The most distinctive feature of this site was a tryptophan in a loop of the target, a broad aromatic surface beside a nonpolar patch. The target was a DUF6894 family protein from Hyphomicrobiales, possibly one domain of it, and the binder was a nanobody.

Target sequence: MPRYYFNLVRSGEILPDSEGVDAPDDAAARRAAGDVIEEFRTLLSSQEREWEGWQLEIVDETGRVVAIIPLPKDCS
Starting nanobody sequence: QVQLVESGGGSVQAGGSLRLSCAASGNVSSISEMGWFRQGPGKEREGVASIIILLGATYYTDSVKGRFTISQDNAKNTIYLQMNSLKPEDTAMYFCAGERGISYRGVRPDLMDYWGRGTQVTVSS

Predicted structure:
Amino acid sequence: MPRYYFNLVRSGEILPDSEGVDAPDDAAARRAAGDVIEEFRTLLSSQEREWEGWQLEIVDETGRVVAIIPLPKDCS
Amino acid sequence: QVQLVESGGGSVQAGGSLRLSCAASGNVSSISEMGWFRQGPGKEREGVASIIILLGATYYTDSVKGRFTISQDNAKNTIYLQMNSLKPEDTAMYFCAGERGISYRGVRPDLMDYWGRGTQVTVSS
């Protein structure tokens, strides 16, 4: 099963995903993005301002960019 | 090459406090996440707390939440673990670790790229 990585990216900066998610194809990886974003929110529960301007970058095992998703703006 | 050096371990009575430090040197710009692990006698090494350096975001395992605080001083390339309300169950060798990536499901030993030698924490009842 292919593995996809969910990096956090911002202009000039990258926080590479060390773990990755197994998904059967690109469409499944994109569907998993919502769950990954919630896991980041849960893990990072303390500092909403620190992630402003960050995007979620989905790449496959070869480094091919599947999608870049702006993180949801948080009202609070 | 990265070196991680822990300090601040020791013995304390239950209810006491200790503060651990971990200084990073070498290619420190390669480190995206740092954290603390511990290993008690006859137990597996477990993640205790971690911090994503650029975001300042923190993680705590449930058993230490509310008692331990991880923090950073980026000017000194150092993270800290403030351990309050210590219990005998907290007795362990504490290890500093770092990784070039980040772990959104909590830090795991097999994902860490760099390890310190450890510092012993002993909490007597």
């Amino acid at each position: 099963m292919p593995r996809y990585y969910f990096n956090l990216v911002r202009s000039g900066e990258i926080l590479p995903d060390s773990e990755g998610v197994d998904a059967p194809d690109d469409a499944a990886a994109r569907r998993a993005a919502g769950d990954v974003i919630e896991e980041f929110r849960t893990l990072l529960s303390s500092q909403e301002r620190e992630w402003e301007g960050w995007q979620l970058e989905i790449v496959d095992e070869t480094g091919r960019v599947v999608a870049i998703i702006p993180l949801p703006k948080d009202c609070s | 090459q990265v070196q991680l050096v822990e300090s601040g371990g020791g013995s304390v009575q239950a209810g006491g406090s200790l503060r651990l430090s971990c200084a990073a040197s070498g290619n420190v710009s390669s480190i995206s996440e740092m954290g603390w692990f511990r290993q008690g006698p006859g137990k597996e090494r477990e993640g205790v707390a971690s911090i994503i350096i650029l975001l300042g975001a923190t993680y705590y395992t449930d058993s230490v939440k509310g008692r331990f605080t991880i923090s950073q001083d980026n000017a000194k390339n150092t993270i800290y673990l403030q351990m309050n309300s210590l219990k005998p169950e907290d007795t362990a060798m504490y290890f500093c670790a770092g990784e070039r990536g980040i772990s959104y499901r909590g830090v795991r030993p097999d994902l860490m790229d760099y390890w310190g030698r450890g510092t012993q924490v002993t909490v007597s009842s």

Residues are numbered sequentially along each chain. Structures and outcomes alike were computed, not measured: each effect reported here rests on how a structure prediction model rated the interface.

In the starting model, the tryptophan, W54 of the target, met L54 and L55 of the binder's CDR2. Nearby, A57 and Y59 lay against L44 and L43 on a target helix. CDR3 covered the loop P16-D17-S18-E19, where I102 paired backbone to backbone with P16 and S18, and R108 formed a salt bridge with E19. This was the first working design.

### G101->W

G101, in CDR3, made only light contact with the target's P16 and S18. The mutation G101->W put a large aromatic side chain there. The variant scored far below the working design, which was kept. The model gave no trustworthy placement for W101, so contacts cannot explain the result; a broad, rigid ring may simply have been hard to fit.

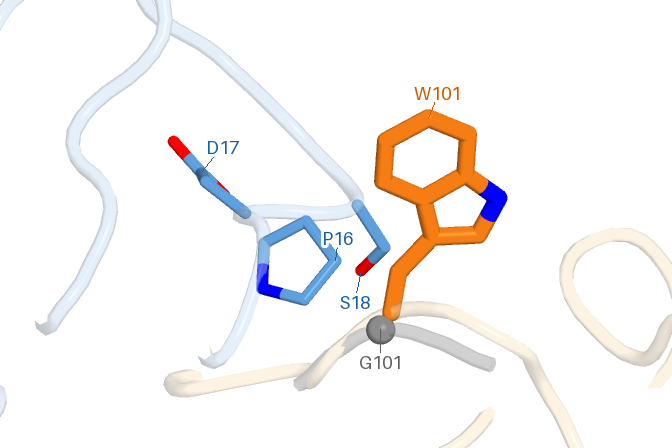
Close-up of G101->W, with the old side chain gray, the new one orange and target residues P16, D17 and S18 blue. Dashes in these pictures mark polar contacts in a single prediction; the text goes by what most predictions agree on, which may be fewer bonds.

### L54->F

L54, in CDR2, rested against E13, L15 and W54 of the target. L54->F exchanged it for a larger, aromatic residue. Predicted affinity fell, and L54 stayed. F54 kept only L15, although Y104 gained a hydrogen bond to the backbone of F6. The flat ring probably suited this pocket less well than leucine's compact chain.

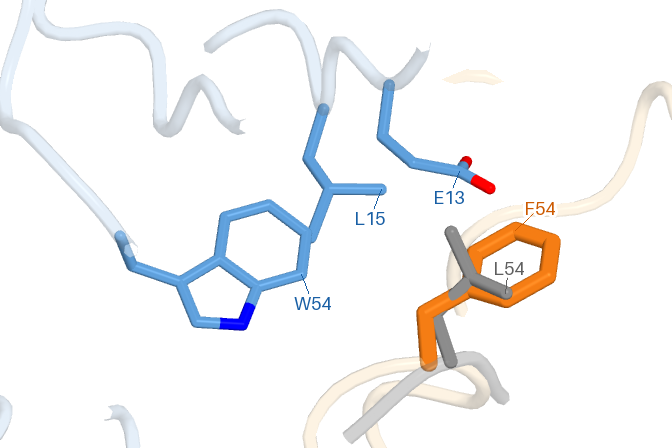
Close-up of L54->F with target residues E13, L15 and W54.

### L55->N + G56->D + Y104->N + G106->R

Four mutations came together. L55 had covered L15 and W54, while Y104 had lain against D17, E39 and F40; G56 and G106 only brushed Q47 and L43. The variant came out far behind in the prediction, and none of the four was carried forward. No new contact could be read reliably. Polar asparagines in place of L55 and Y104 may have weakened the nonpolar contact, but the mutations were not separated.

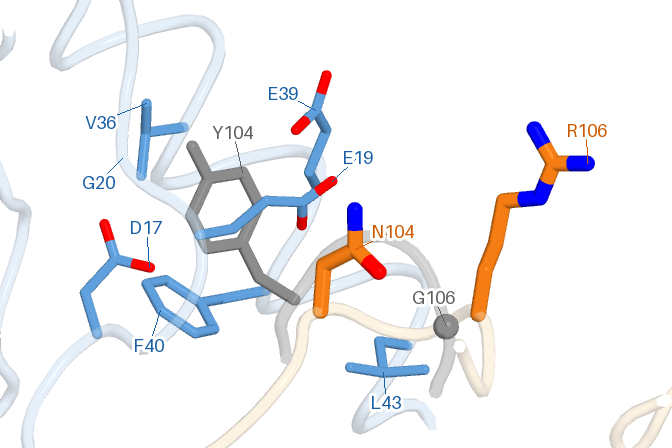
Close-up of Y104->N and G106->R, laid onto the earlier design's pose, with target residues including D17, E39, F40 and L43.

### L54->F + Y104->W + L111->I

Here L54->F returned with two CDR3 mutations, at Y104, which touched D17, E39 and F40, and at L111, which touched E19. The variant was expected to be a weaker binder, and the working design stood. W104 reached F6, L8, V36, F40 and L56 and bonded to the backbone of F6, but I111 had no steady contact, and A57 and Y59 lost L44 and L43. Those losses on the helix may have outweighed the gains of W104.

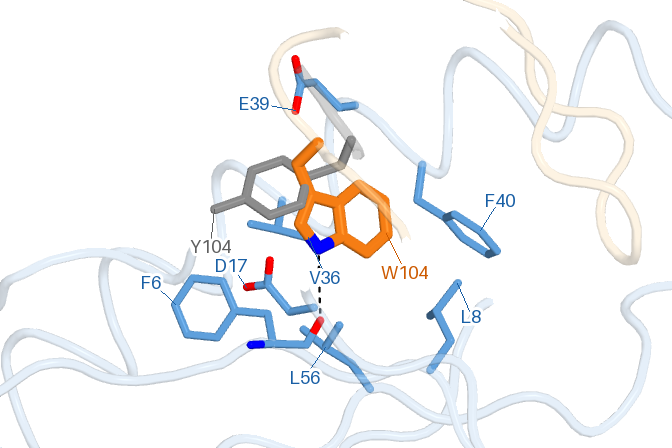
Close-up of Y104->W with target residues including F6, L8, V36, F40 and L56.

### L54->K + L55->K + A57->W + R105->L

Three of these mutations fell in CDR2, where L54 and L55 met W54 and A57 met L44. The fourth removed R105, which contacted E19 and formed a salt bridge with E39. The combination was predicted to diminish binding severely and was dropped. The new side chains had no dependable placement. Two lysines would put charge against a largely nonpolar surface, a likely but unisolated cause.

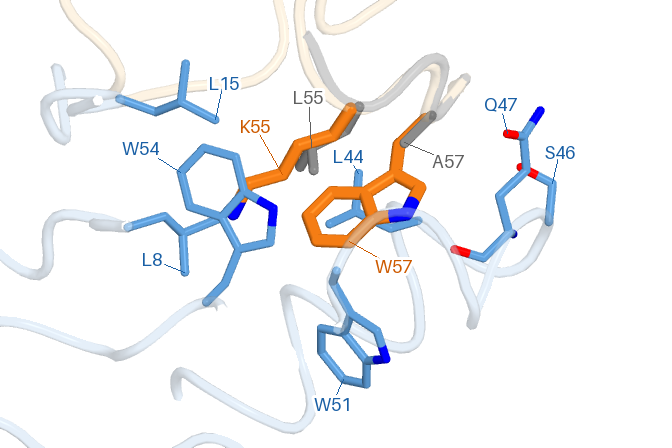
Close-up of L55->K and A57->W, laid onto the earlier design's pose, with target residues including L15, L44, Q47 and W54.

### G101->R

Position 101 was changed again, this time to a long, charged residue in place of the glycine near P16 and S18. The variant scored level with the working design, which remained unchanged. R101 lay along P16, D17 and S18, and S103 gained a hydrogen bond to S18, while E99 lost its own. Arginine's flexibility may have let it settle where a rigid ring could not.

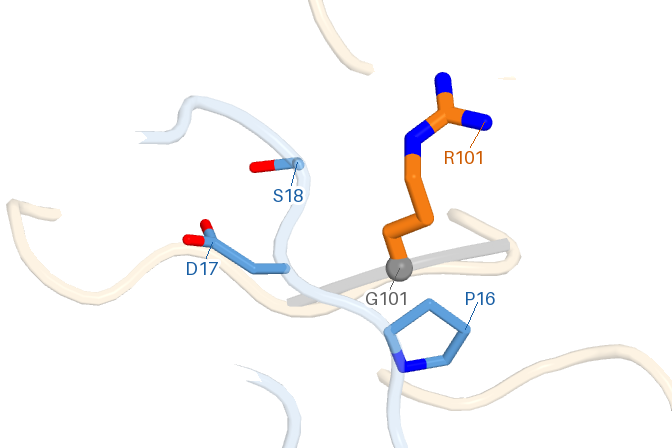
Close-up of G101->R with target residues P16, D17 and S18.

### R105->K

R105 touched E19 and formed a salt bridge with E39. R105->K kept the positive charge on a different side chain. There was essentially no change in predicted affinity, and arginine was retained. K105 made only slight contact with E19 and no salt bridge, which suggests that this outer contact contributed little to the prediction.

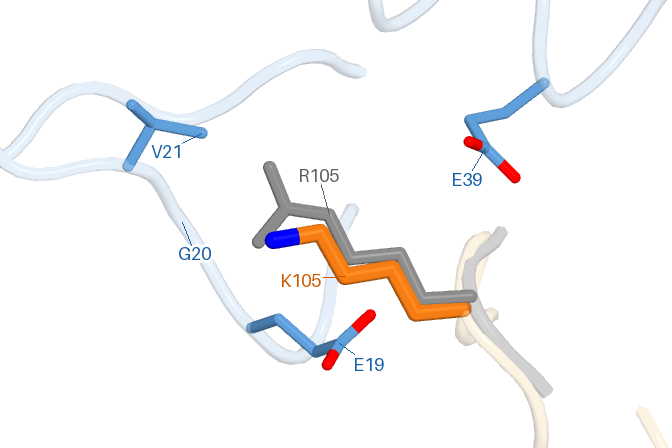
Close-up of R105->K with target residues E19, G20, V21 and E39.

### A57->V

A57 sat in CDR2 against L44 of the target helix. A57->V added a little branched, nonpolar bulk. The variant was predicted to boost binding strongly and became the working design, with V57 in place. V57 touched F40, L43 and L44, while I52 and L55 also came to rest on F40. As this was a single mutation, the gain belongs to it; valine probably filled nonpolar space that alanine left open.

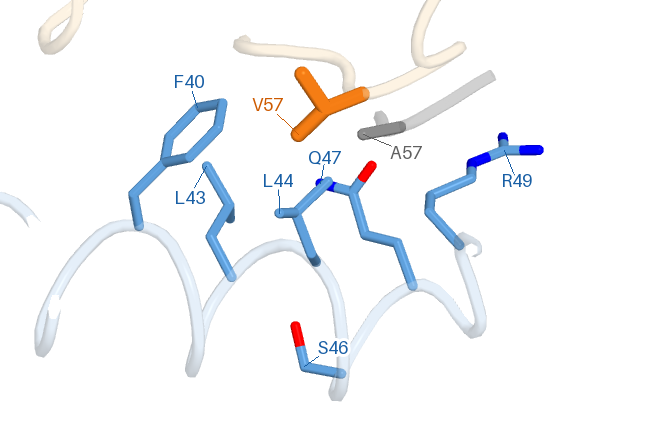
Close-up of A57->V with target residues including F40, L43 and L44.

### S32->N + L54->M + E99->Q

S32, in CDR1, lay near L15 and P16; L54 now met only W54; E99 bonded to S18. All three were mutated together. The variant came out ahead in the prediction, and all three mutations were carried forward. N32 settled on L15, M54 reached E13, L15 and W54, and Q99 kept the bond to S18. The broader contact at 32 and 54 may have helped, though no single mutation can be credited.

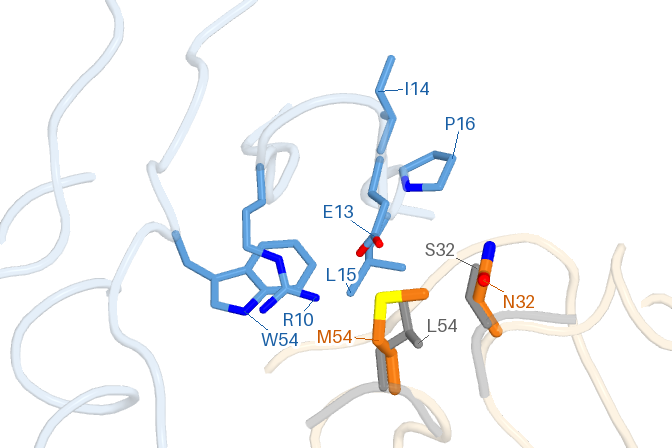
Close-up of L54->M and S32->N with target residues including E13, L15, P16 and W54.

### G56->I + S103->Y + L111->Y

G56 made a backbone hydrogen bond to R49, S103 lay close to S18, and L111 contacted S18 and E19. These mutations made all three side chains larger. Predicted affinity fell sharply, and the working design was kept. I56 and Y103 gained contact with R49 and E19, yet I52 lost F40 and V57 lost both F40 and L44. The added bulk may have disturbed this nonpolar contact on the helix.

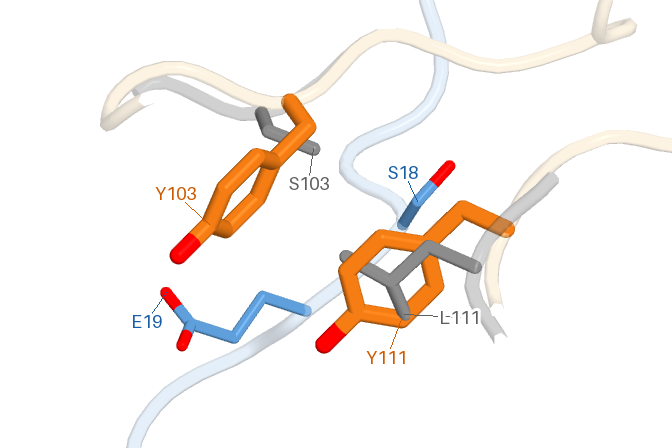
Close-up of L111->Y and S103->Y with target residues S18 and E19.

### M54->L + I102->Y + Y104->L

M54 touched E13, L15 and W54. I102 touched L8 and L15 while holding its backbone bonds to P16 and S18. Y104 now bonded to the backbone of F6 and lay against F6, L8, D17, V36 and F40. The variant scored below the working design, so none of its mutations was kept. Y102 took up a bond to the backbone of F6, but L104 retained only V36 and F40. That lost contact may have contributed.

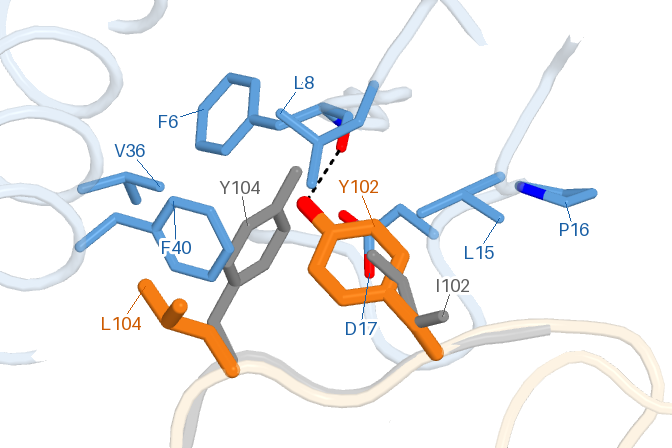
Close-up of I102->Y and Y104->L with target residues F6, L8, L15, P16, D17, V36 and F40.

### S30->I + M54->A + G56->S + P109->V

S30 and P109 had no steady contact with the target; M54 met E13, L15 and W54, and G56 bonded through its backbone to R49. The four mutations together were expected to give a stronger binder, and all were carried forward. A54 kept L15 and W54, S56 added contact with R49, L55 gained L44, and S103 bonded to E19. These gains may have offset the loss of E13, but the shares of the four remain unknown.

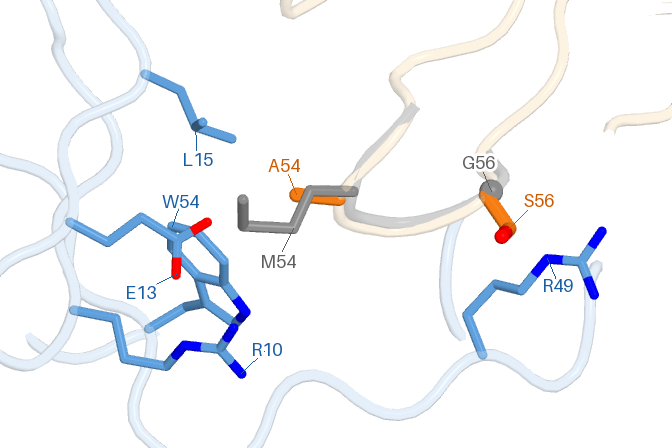
Close-up of M54->A and G56->S with target residues including E13, L15, R49 and W54.

### Y104->L

Y104 bonded to the backbone of F6 and lay against F6, L8, V36 and F40. This variant tested leucine there alone. It came out behind in the prediction, and tyrosine stayed. L104 still touched L8, V36 and F40 but lost F6 altogether. Leucine has no hydroxyl with which to replace the hydrogen bond, a probable reason for the drop.

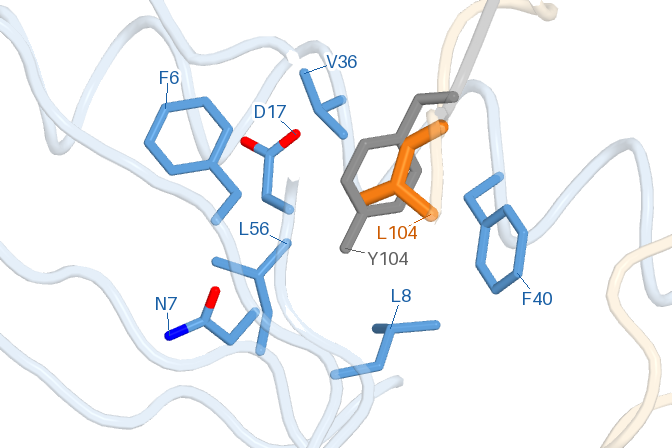
Close-up of Y104->L with target residues including F6, L8, V36 and F40.

### A54->L + T58->P + I102->F + Y104->L

A54 met L15 and W54, and T58 bonded to Q47 through both backbone and side chain. I102 and Y104 held L8 and F6, among others. With all four mutated, the variant was predicted to bind far more weakly, and the working design was unchanged. F102 spread onto P16 and D17, but P58 lost both bonds to Q47. Proline has neither a hydroxyl nor a backbone N-H to offer, which may account for part of the fall.

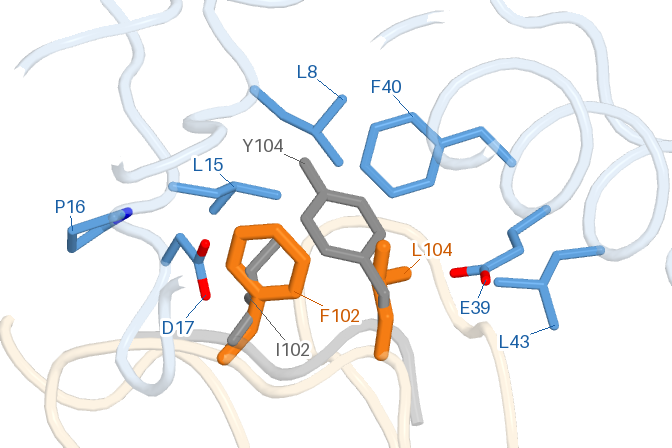
Close-up of I102->F and Y104->L with target residues including L8, L15, P16, D17 and F40.

### L55->W + Q99->N + R108->H

L55 lay against F40, L44, W51 and W54; Q99 bonded to S18; R108 formed a salt bridge with E19. Mutating all three placed the variant far below the working design, which was retained. W55 reached L8, L15 and R49 and bonded to the backbone of E50, but A54 lost L15 and W54. N99 kept its bond, while H108 hardly met E19. The large tryptophan may have crowded out its neighbor.

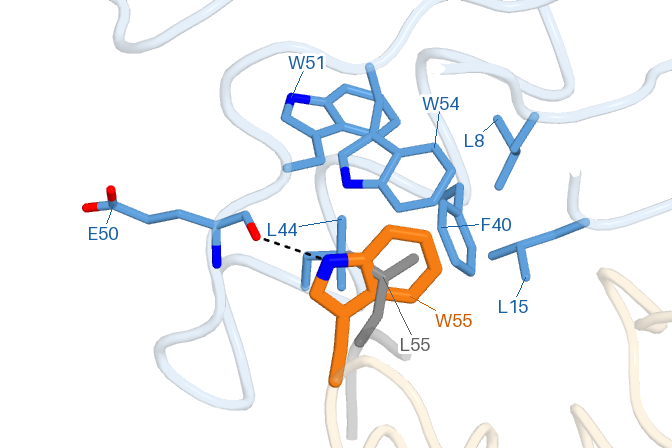
Close-up of L55->W with target residues including L8, L15, F40, E50 and W54.

### T58->A + I102->R + L111->K

T58 held Q47, I102 sat on L8 and L15, and L111 touched S18. This variant removed one hydroxyl and introduced two positive charges. It was expected to be a much weaker binder, and nothing was carried forward. The model placed none of the new residues reliably. Arginine's charge would suit the nonpolar surface of L8 and L15 poorly, although the mutations were not tested apart.

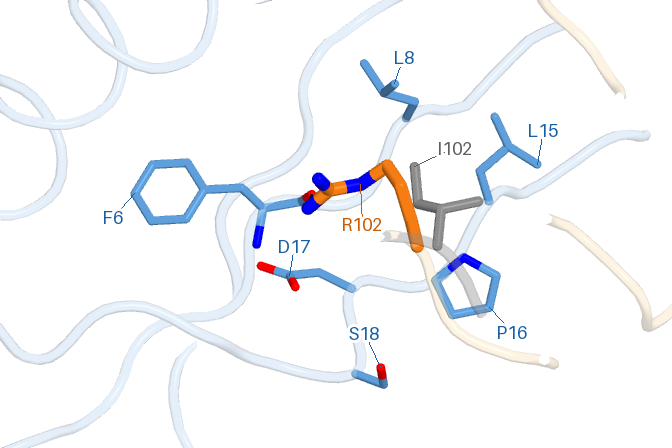
Close-up of I102->R with target residues including L8, L15, P16 and S18.

### S56->P + T58->S + Q99->K

S56 bonded through its backbone to R49, T58 held Q47 twice, and Q99 bonded to S18. Together, these mutations were predicted to diminish binding greatly, so the working design stayed. K99 kept its bond to S18, and S58 kept only the backbone bond to Q47. P56 still touched R49 but lost the backbone bond, as expected of a residue without a backbone N-H.

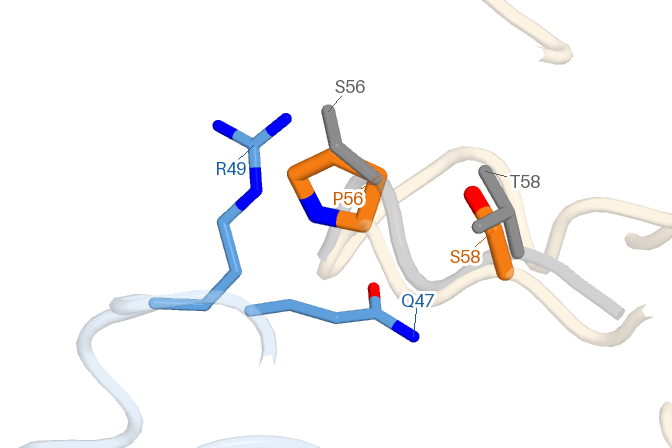
Close-up of S56->P and T58->S with target residues Q47 and R49.

### R105->K in the current working design

R105 now both touched E19 and formed a salt bridge with it. Lysine was tried here again, in this changed setting. The prediction barely moved, and arginine remained. K105 preserved the contact and the salt bridge, though S103 lost its bond to E19. Either positive side chain seems able to serve E19.

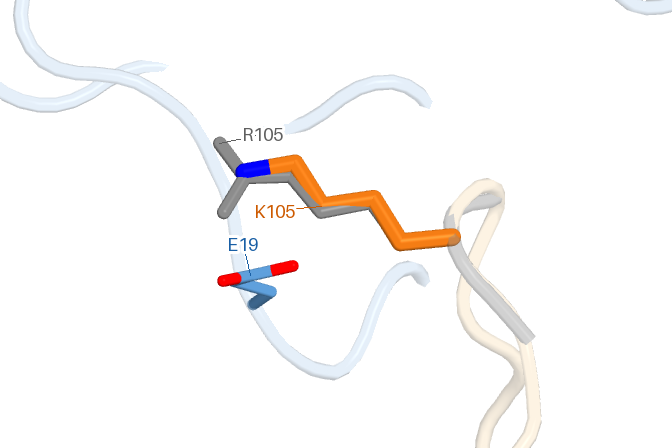
Close-up of R105->K with target residue E19.

### V57->Y + I102->F + R105->D

V57 covered F40, L43 and L44, I102 sat on L8 and L15, and R105 paired with E19. After all three mutations, the variant ranked far behind the working design, which was not altered. F102 gained P16 and D17, but Y57 lost L44, and D105 lay close to E19. Two negative charges repel, so D105 is a plausible, though unisolated, cause.

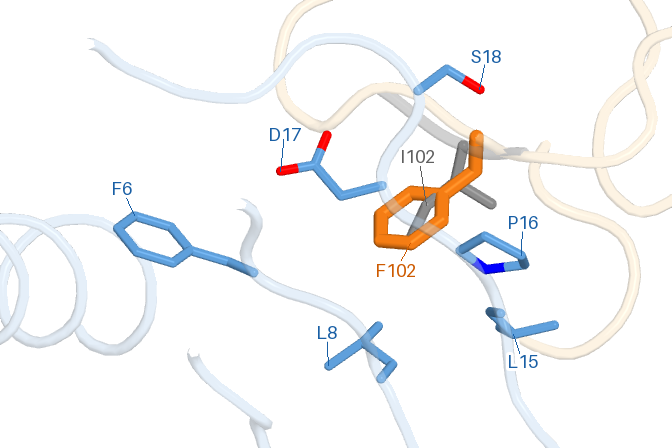
Close-up of I102->F with target residues including L8, L15, P16, D17 and S18.

### The resulting design

The best design overall was the one formed by S30->I + M54->A + G56->S + P109->V on the earlier gains. Relative to the start, it carried S30->I, S32->N, L54->A, G56->S, A57->V, E99->Q and P109->V, and its predicted affinity was far higher.

Final nanobody sequence: QVQLVESGGGSVQAGGSLRLSCAASGNVSIINEMGWFRQGPGKEREGVASIIIALSVTYYTDSVKGRFTISQDNAKNTIYLQMNSLKPEDTAMYFCAGQRGISYRGVRVDLMDYWGRGTQVTVSS

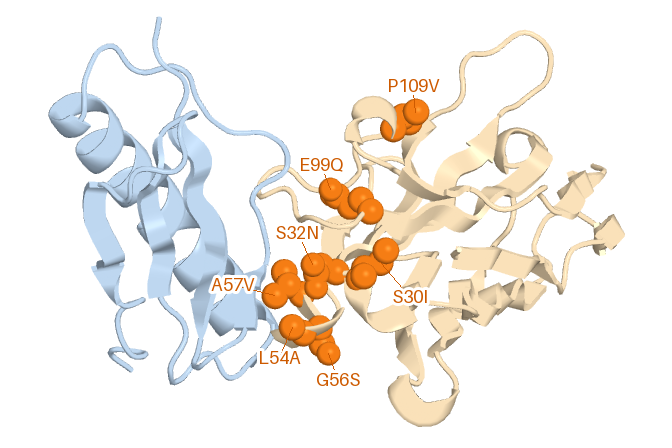
The whole final complex, with the target pale blue, the binder pale orange and the side chains that differ from the start shown as orange spheres.

### What this target wants from a binder

The predictions favor a compact nonpolar CDR2 surface against F40, L43, L44 and W54 of the target. Valine at 57 has the clearest support; alanine was weaker, and tryptophan and tyrosine appeared only in losing combinations. Position 54 favors a modest nonpolar side chain: phenylalanine lost ground on its own, while methionine and then alanine arrived in improving groups. Leucine at 55 is best kept, since asparagine, lysine and tryptophan all came in variants that fell far behind.

In CDR3, tyrosine at 104 suits the site, joining aromatic contact to a side-chain bond with the backbone of F6; leucine alone was worse. Isoleucine at 102 fits L8 and L15, and every replacement tried there came in a losing group. A positive charge at 105 suits E19, with arginine and lysine interchangeable in the prediction, and arginine at 108 offers a second salt bridge.

Threonine at 58, which holds Q47, and serine at 56, beside R49, also merit keeping, with proline best avoided at both, though that evidence comes only from combinations. At 101, arginine was tolerated but tryptophan was not. Whether any of these designs binds is unknown.